# Side-chain choices in a minibinder for an SRPBCC family protein

How can a binder cover an oily, aromatic patch while also accommodating the charged and polar groups around it? This site on an SRPBCC family protein from Bacillaceae poses that problem: a helical stretch bearing methionine, leucine, phenylalanine and tryptophan lies beside basic side chains, strands and loops. A 77-residue minibinder faces it with two helices.

Target sequence: MTITNYSLVISAPIEAVFEVVDSDKHIKKWMDGFIENTYDENFNRENPVGHKFKQKLKEGGKIQEYEGEIISYVPPKELGVRLKHSTFTVEAIYRFHSEGTNLTRLDYECRLEMHSIVSKMMGFLFSWFTKRILVKQMSSLKKYAEERFDGLL

Starting binder sequence: NLKAKIIKIMKKLMKLMKEANNIEDAAEKTDDEEVRREAERKIEKIMEEMMGLMFELAELLEELEEEEEEERRRRHQ

The two are predicted to dock like this:
């Protein structure tokens, strides 16, 4: 298991920041490679923990499919998802903290579990790679959230 | 063979990681925006290649585990 943490400050209110992570129409605009989430009829948006969806991303030149599950949901403070791929599982946990008017701290945690056995060399490489991808994606989220909020003013 | 493929991919990933770090280090030593922008483009291309290799590696590691499990079952029969 590889755990990667990253924290950043976003110049927008906590509700606005939470919405850009919780809404597919916004995710499409900041998450590189995002194609779609597909929800079944029984997906409960009011109490979504334990409910599943399918996520498609374009990654490494191919469309990758994940079985998604909401694992935590405490608006506007926390959203966690588990994404199962055929070869690995990712848990992405977003934690939001209001630090003043129009100022939000986002603490992001990514947990990666390979389904096969991973050596120490593999763990180091995955950690290095995951960190770079995560920094880029969180910077894109920050930029989108801030630009969107400025447009609302 | 499977193990040889895995080793080749791991070697390429390590080489790409070192190349990306070297480009980043060189770009940090200048204030020239054009040089920094070109470095960012090169690193993005490297990261895309590494992502494809990471998915391929994960698939090969599962295949290796399956082959070793089959071999173990045959030895106990």
């Amino acid at each position: 298991m590889t755990i990667t943490n990253y924290s950043l400050v976003i110049s927008a209110p906590i509700e606005a920041v939470f919405e850009v992570v919780d809404s597919d129409k916004h995710i499409k605009k900041w998450m590189d490679g995002f194609i779609e989430n597909t929800y079944d009829e029984n997906f409960n948006r009011e109490n979504p923990v334990g409910h599943k969806f399918k996520q498609k991303l374009k990654e490494g030149g191919k469309i990758q499919e994940y079985e998604g599950e909401i694992i935590s949901y405490v608006p506007p403070k926390e959203l966690g998802v588990r994404l199962k791929h055929s070869t690995f599982t990712v848990e992405a946990i977003y934690r939001f903290h209001s630090e003043g008017t129009n100022l939000t701290r986002l603490d992001y945690e990514c947990r990666l579990e390979m389904h096969s056995i991973v050596s120490k060399m593999m763990g180091f490489l995955f950690s290095w790679f995951t960190k770079r991808i995560l920094v880029k994606q969180m910077s894109s989220l920050k930029k989108y959230a801030e630009e969107r909020f400025d447009g609302l003013l | 063979n499977l193990k040889a493929k895995i080793i080749k991919i791991m070697k390429k990933l390590m080489k790409l990681m070192k190349e990306a770090n070297n480009i980043e280090d060189a770009a940090e030593k200048t204030d020239d925006e054009e040089v920094r922008r070109e470095a960012e483009r090169k690193i993005e291309k490297i990261m895309e290649e590494m992502m494809g290799l990471m998915f391929e590696l994960a698939e090969l590691l599962e295949e290796l585990e399956e082959e070793e499990e089959e071999e173990r079952r045959r030895r106990h029969q």

All structures and outcomes here come from computational prediction, not from an assay. Each variant changes binder residues and is compared with the parent, the best design so far, which is initially the starting sequence.

1. In helix 2, binder E44 forms a salt bridge with target K136, and binder E62 rests on target T87. True or false: E44→D with E62→I would cost some binding. False; predicted binding is retained. D44 keeps the bridge and I62 still meets T87, so both replacements seem to do the old jobs. The parent stays.

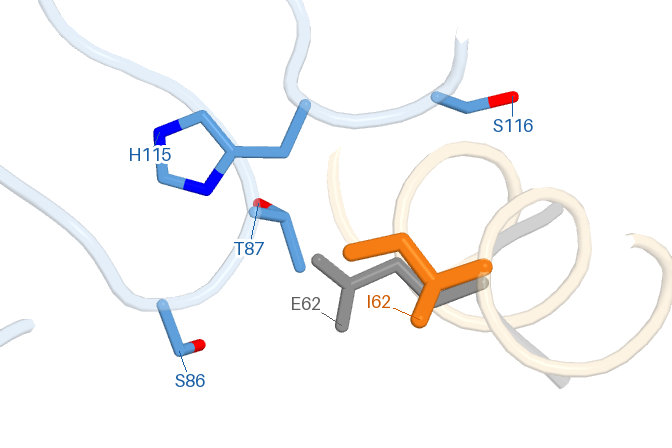
E62→I beside target S86, T87, H115 and S116, with the old side chain gray, the new one orange and target residues blue. Only one of the repeated predictions is pictured each time, with dashes for its possible hydrogen bonds; a bond that most other predictions lack is treated as absent in the text.

2. Binder M17 in helix 1 lies against target F124 and W128, and binder L57 in helix 2 against target M122. Is binding lost with M17→I and L57→Q? Yes, predicted binding declines. I17 trades F124 for target L125, while Q57 stays on M122. A polar amide may suit that oily neighbour poorly, or branched isoleucine may fit awkwardly. Neither change is kept.

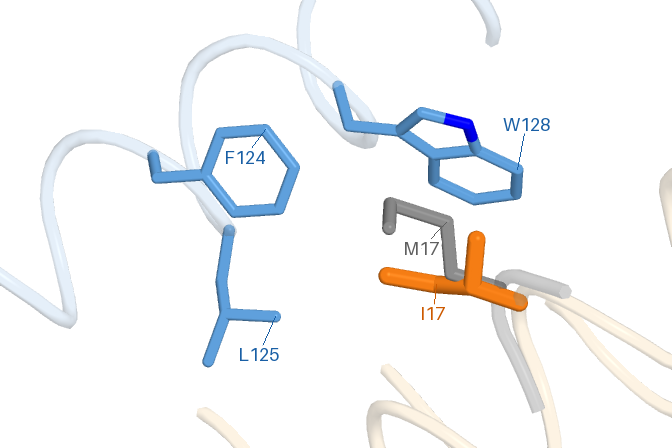
M17→I with target F124, L125 and W128.

3. Binder A58 in helix 2 touches target T87. For the A58→L variant, which way does binding move, if at all? No shift is predicted. Leucine additionally reaches target F88, M114 and F126, but the contacts do not explain why this brings no benefit. The parent keeps alanine.

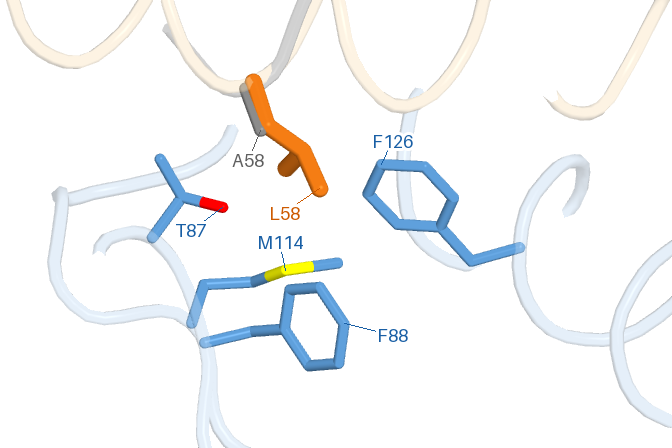
A58→L with target T87, F88, M114 and F126.

4. In helix 2, binder F55 sits among target E59, Q64, H85 and F88, while binder L57 meets target M122. Is binding worse or better with F55→S and L57→I? Far worse, the prediction says. I57 still meets M122, but S55 only grazes target K62 and Q64. Binder M51 and M54 lose target I133 and L125, respectively. Losing the aromatic ring is the likeliest cause, though it is not tested alone. New contacts, including a salt bridge from binder E59 to target K62, do not compensate, and the parent stands.

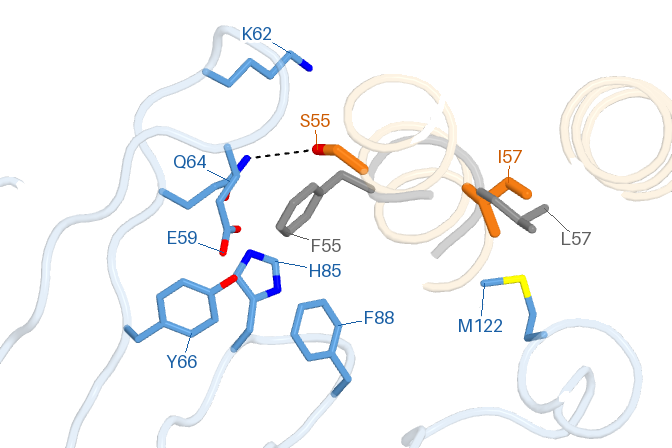
F55→S and L57→I with target E59, K62, Q64, Y66, H85, F88 and M122.

5. Binder E24 in helix 1 forms a salt bridge with target R132, and binder E48 in helix 2 brushes target G60. What do E24→I and E48→K do to affinity? Predicted affinity decreases. I24 hardly reaches R132 and K48 finds no lasting partner, although binder L61 gains target V118. The lost charge pair plausibly matters, but the charge reversal at 48 could contribute. Both changes are dropped.

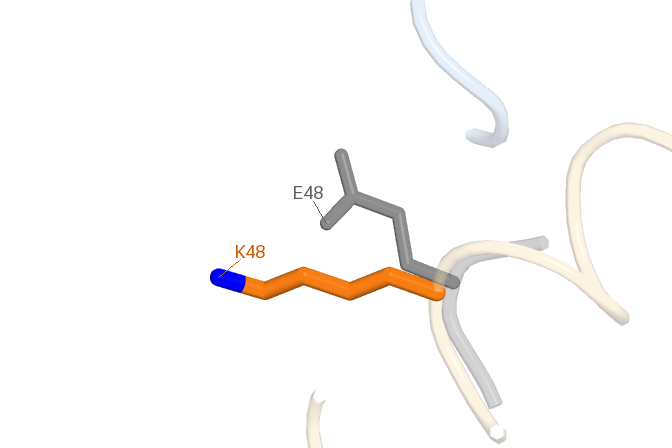
E48→K, with no target residue near enough to draw.

6. In helix 1, binder L13 contacts target L125, and binder E24 pairs with target R132. How would you characterise the outcome of L13→M with E24→M? Modelled binding is impaired. M13 keeps L125, which gains binder M14 but loses binder M54. M24 lies against R132 without offering a countercharge. This again suggests that the salt bridge matters, though neither variant isolates it. The parent remains.

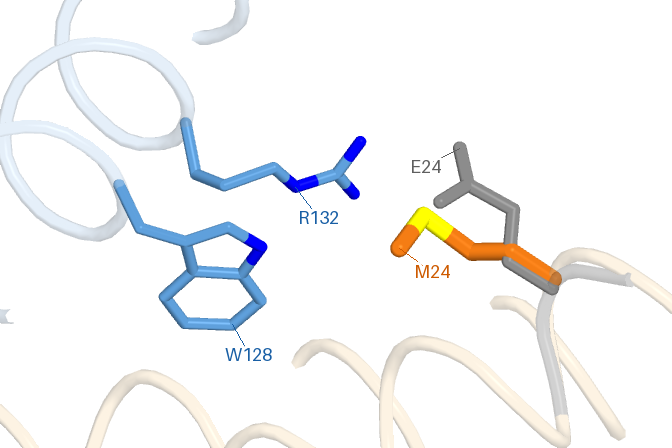
E24→M with target W128 and R132.

7. Binder M17 covers target F124 and W128, and binder A58 meets target T87. True or false: M17→L with A58→I would weaken binding. True, a loss is predicted. L17 keeps those partners and I58 adds target F88, M114 and F126, yet binder M10 and N21 lose their packing against target M122 and W128, respectively. The branched replacements may nudge helix 1 out of place. Neither is adopted.

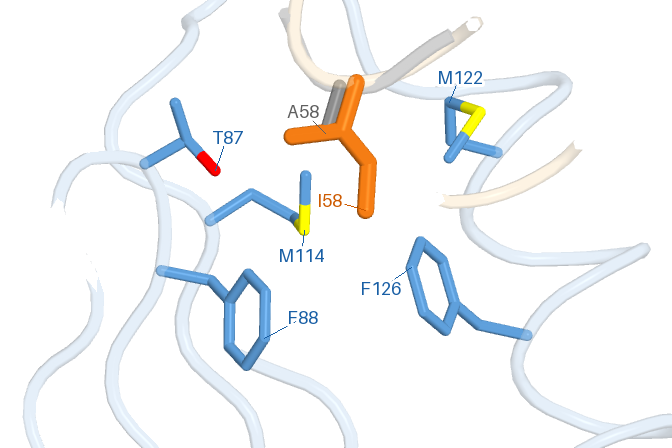
A58→I with target T87, F88, M114, M122 and F126.

8. Binder F55 nestles among target E59, Q64, H85 and F88, while binder L61, further along helix 2, skims target S116 and M122. Is binding lost with F55→M and L61→F? Yes, computed binding falls. M55 misses H85, F61 meets target V118, S119 and M122, and binder M10 loses target M121. Either the missing ring at 55 or the added bulk at 61 could be responsible. The parent is retained.

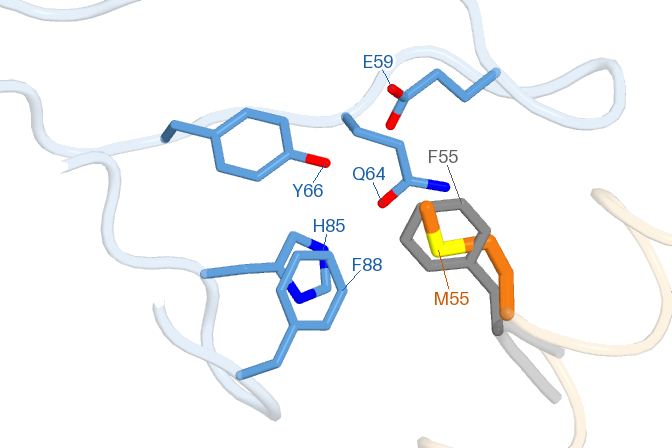
F55→M with target E59, Q64, Y66, H85 and F88.

9. Binder L61 makes only glancing contact with target S116 and M122. In which direction, if any, does L61→G move binding? Upward: predicted binding improves. G61 itself only grazes target S116 and V118, but binder M14 gains target L125 and binder L57 gains target V118, while binder M10 loses target M121. Removing a bulky, little-used side chain may let its neighbours settle against the target. This variant becomes the parent.

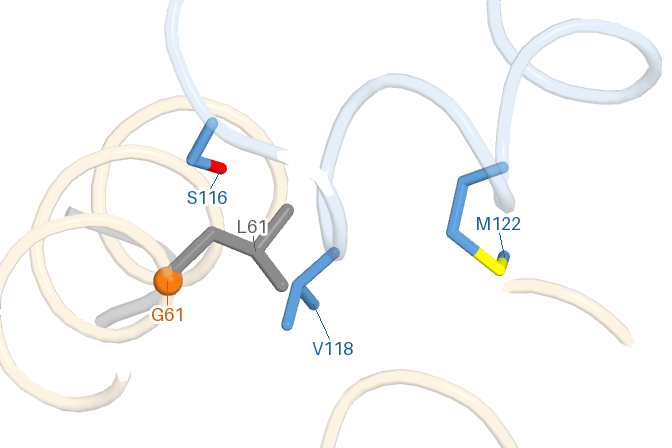
L61→G with target S116, V118 and M122.

10. Binder L13 leans on target L125. Is binding worse or better with L13→Y? Neither; it is predicted to be about the same. Tyrosine hydrogen-bonds to the L125 backbone and reaches target F126, and binder E48 bonds to the backbone of target G60 and G61. Losses may offset these gains, as binder M17 leaves target F124 and binder L57 swaps target V118 for F126. L13 stays.

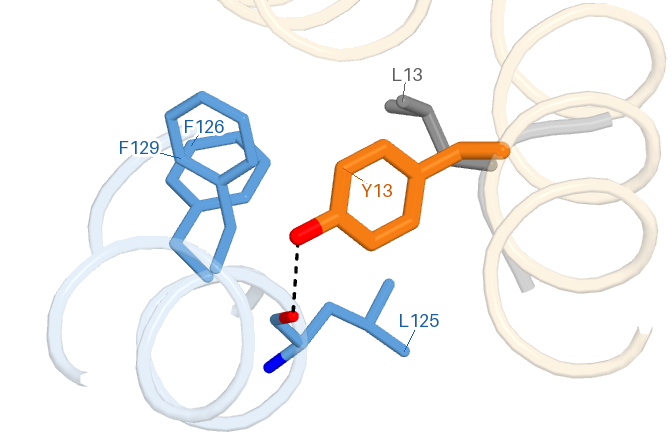
L13→Y with target L125, F126 and F129.

11. Binder M17 now touches target F124, L125 and W128, and binder M51 in helix 2 spans target E59, G60, F129 and I133. How do M17→K and M51→A affect affinity? There is no discernible effect on predicted affinity. K17 keeps L125 and W128, probably through its hydrocarbon stem. A51 keeps only F129, while binder E48 gains hydrogen bonds to the backbone of target G60 and G61, which may compensate. The parent is unchanged.

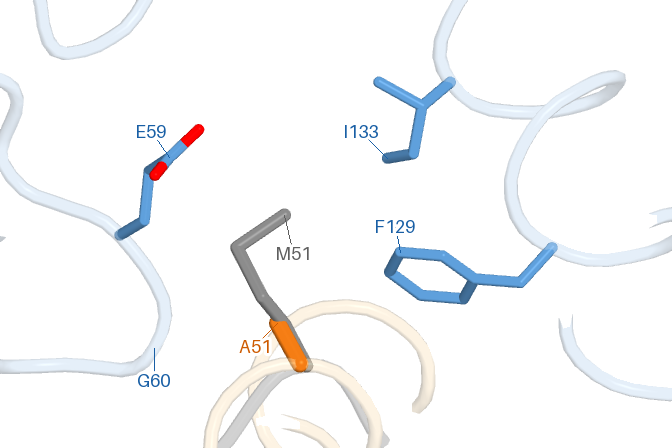
M51→A with target E59, G60, F129 and I133.

12. Binder M51 contacts target E59, G60, F129 and I133, and binder A58 rests on target T87. How would you describe binding after M51→A with A58→G? It is predicted to improve. A51 retains F129, G58 lightly brushes target T87, S116 and S119, and binder E48 again bonds to the backbone of target G60 and G61. Smaller side chains may seat helix 2 more comfortably. The E48 bonds also appear in variants without a gain, so they are not a sufficient explanation. Both changes enter the parent.

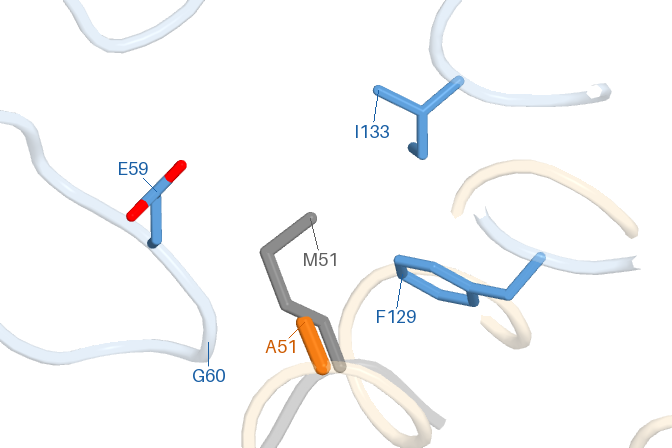
M51→A beside target E59, G60, F129 and I133.

13. Binder A20 in helix 1 touches target W128, while binder E62 now only skirts target S86, T87, H115 and S116. True or false: A20→V with E62→L would sacrifice some binding. False; a gain is predicted. V20 stays on W128, L62 lies against T87, H115 and S116, and binder L57 gains target F126. Binder M14 and A51 ease away from target L125 and F129, respectively. Fuller nonpolar coverage at either changed position could explain the gain, and both changes are carried forward.

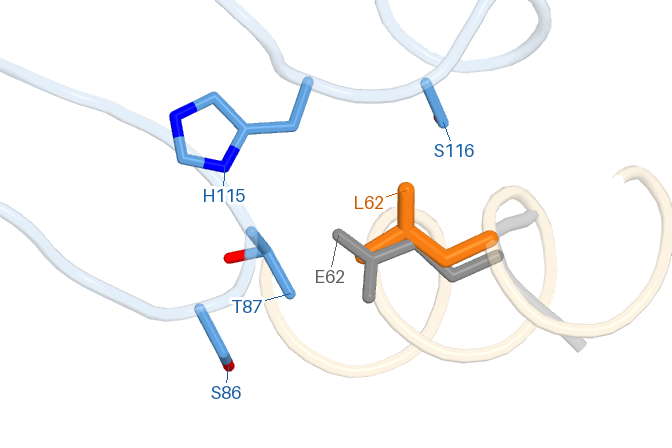
E62→L with target S86, T87, H115 and S116.

14. Binder M54 in helix 2 fits against target L125, F126 and F129. Is binding lost with M54→I? No, predicted binding is preserved. I54 gives up L125, and binder M47 and L57 lose target R132 and F126, respectively. Isoleucine still covers both phenylalanines, which may be enough. The parent keeps M54.

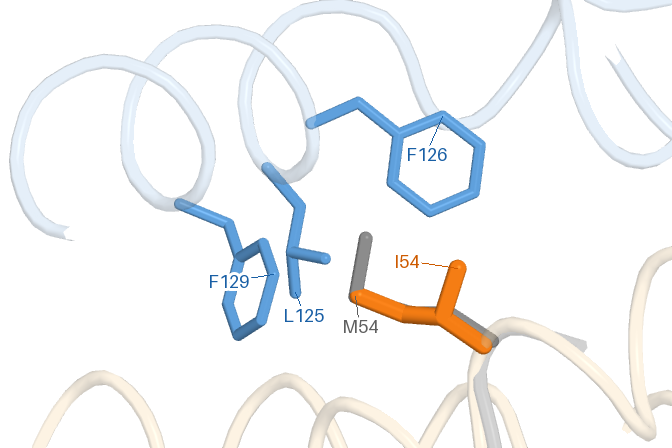
M54→I with target L125, F126 and F129.

15. Binder M10 in helix 1 meets target M122, and binder E59 in helix 2 scarcely reaches target T87. Which way, if any, does binding go with M10→V and E59→T? Modelled binding holds level. Both replacements keep those contacts, although binder M14 loses target M122 and binder M54 loses target L125. The changed positions seem tolerant of shorter side chains. Neither change is taken up.

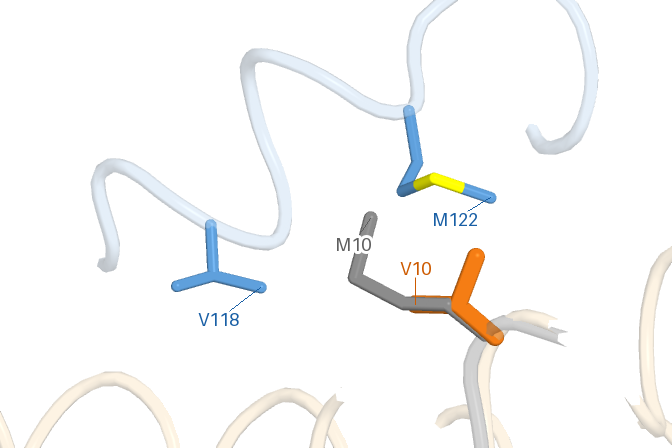
M10→V with target V118 and M122.

16. Binder M14 in helix 1 touches target M122, and binder E48 hydrogen-bonds to the backbone of target G60 and G61. Is binding worse or better with M14→F and E48→S? Neither, by prediction. F14 adds target L125, while S48 loses the bonds. Either the ring offsets that loss or the bonds contribute little. The parent stays.

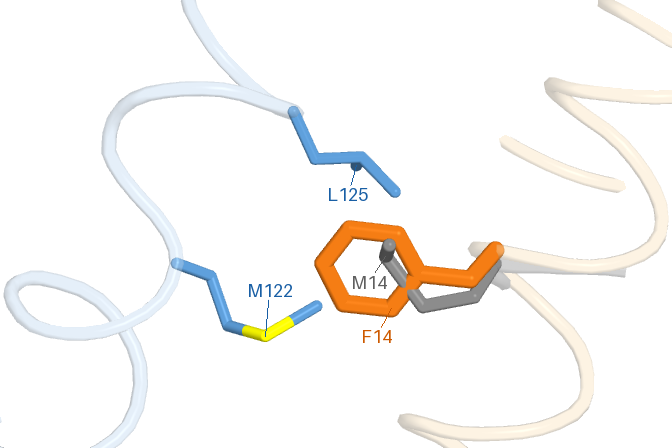
M14→F with target M122 and L125.

17. Binder M14 rests on target M122, and binder A51 grazes target G60 and F129. What effect do M14→V and A51→H have on affinity? No discernible effect is predicted. V14 makes only faint contact, whereas H51 reaches target E59, G60 and F129. Binder E59 gains target T87, and binder M54 loses target L125. Gains and losses may cancel, and the parent stands.

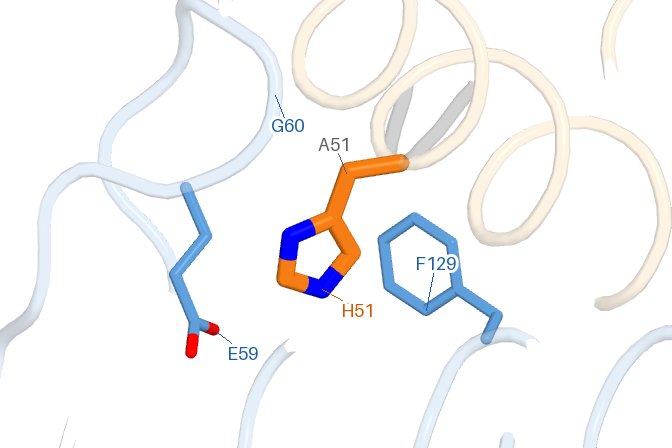
A51→H with target E59, G60 and F129.

The best design overall is variant 13, which carries A20→V, M51→A, A58→G, L61→G and E62→L. It is predicted to bind far better than the start, and its interface is modelled with confidence.

Final binder sequence: NLKAKIIKIMKKLMKLMKEVNNIEDAAEKTDDEEVRREAERKIEKIMEEMAGLMFELGELGLELEEEEEEERRRRHQ

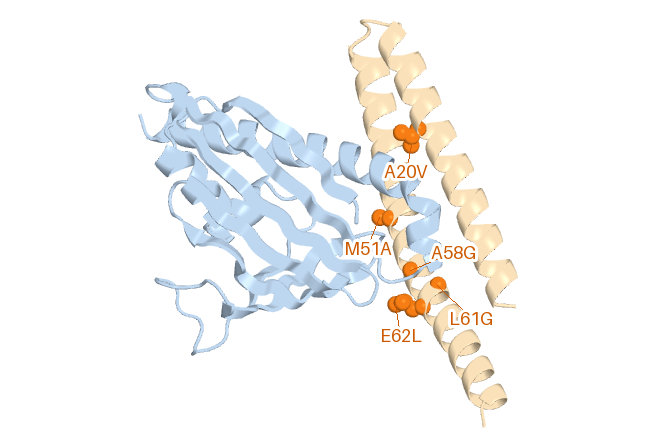
The whole final complex, with the target pale blue, the binder pale orange and side chains that differ from the start as orange spheres.

What does this target want from a binder? The predictions favor a nonpolar face, made of binder M10, L13, M14, M17, V20, M47, M50, M54 and L57, over the target's helical patch from V118 to I133. Beside it, they favor an aromatic ring at binder 55 against target H85 and F88, and an acid at binder 24 opposite target R132, both inferred from paired changes. Binder N21 hydrogen-bonds to target W128 and R132, and either acid at binder 44 reaches target K136.

Along helix 2, the predictions favor glycine at 61 and small residues at 51 and 58 together, although H51 and L58 are tolerated in the variants that carry them. They also favor leucine at 62 paired with valine at 20 in helix 1. They argue against removing the ring at 55 or the charge at 24, and against assuming that a larger side chain with more contacts will raise predicted affinity.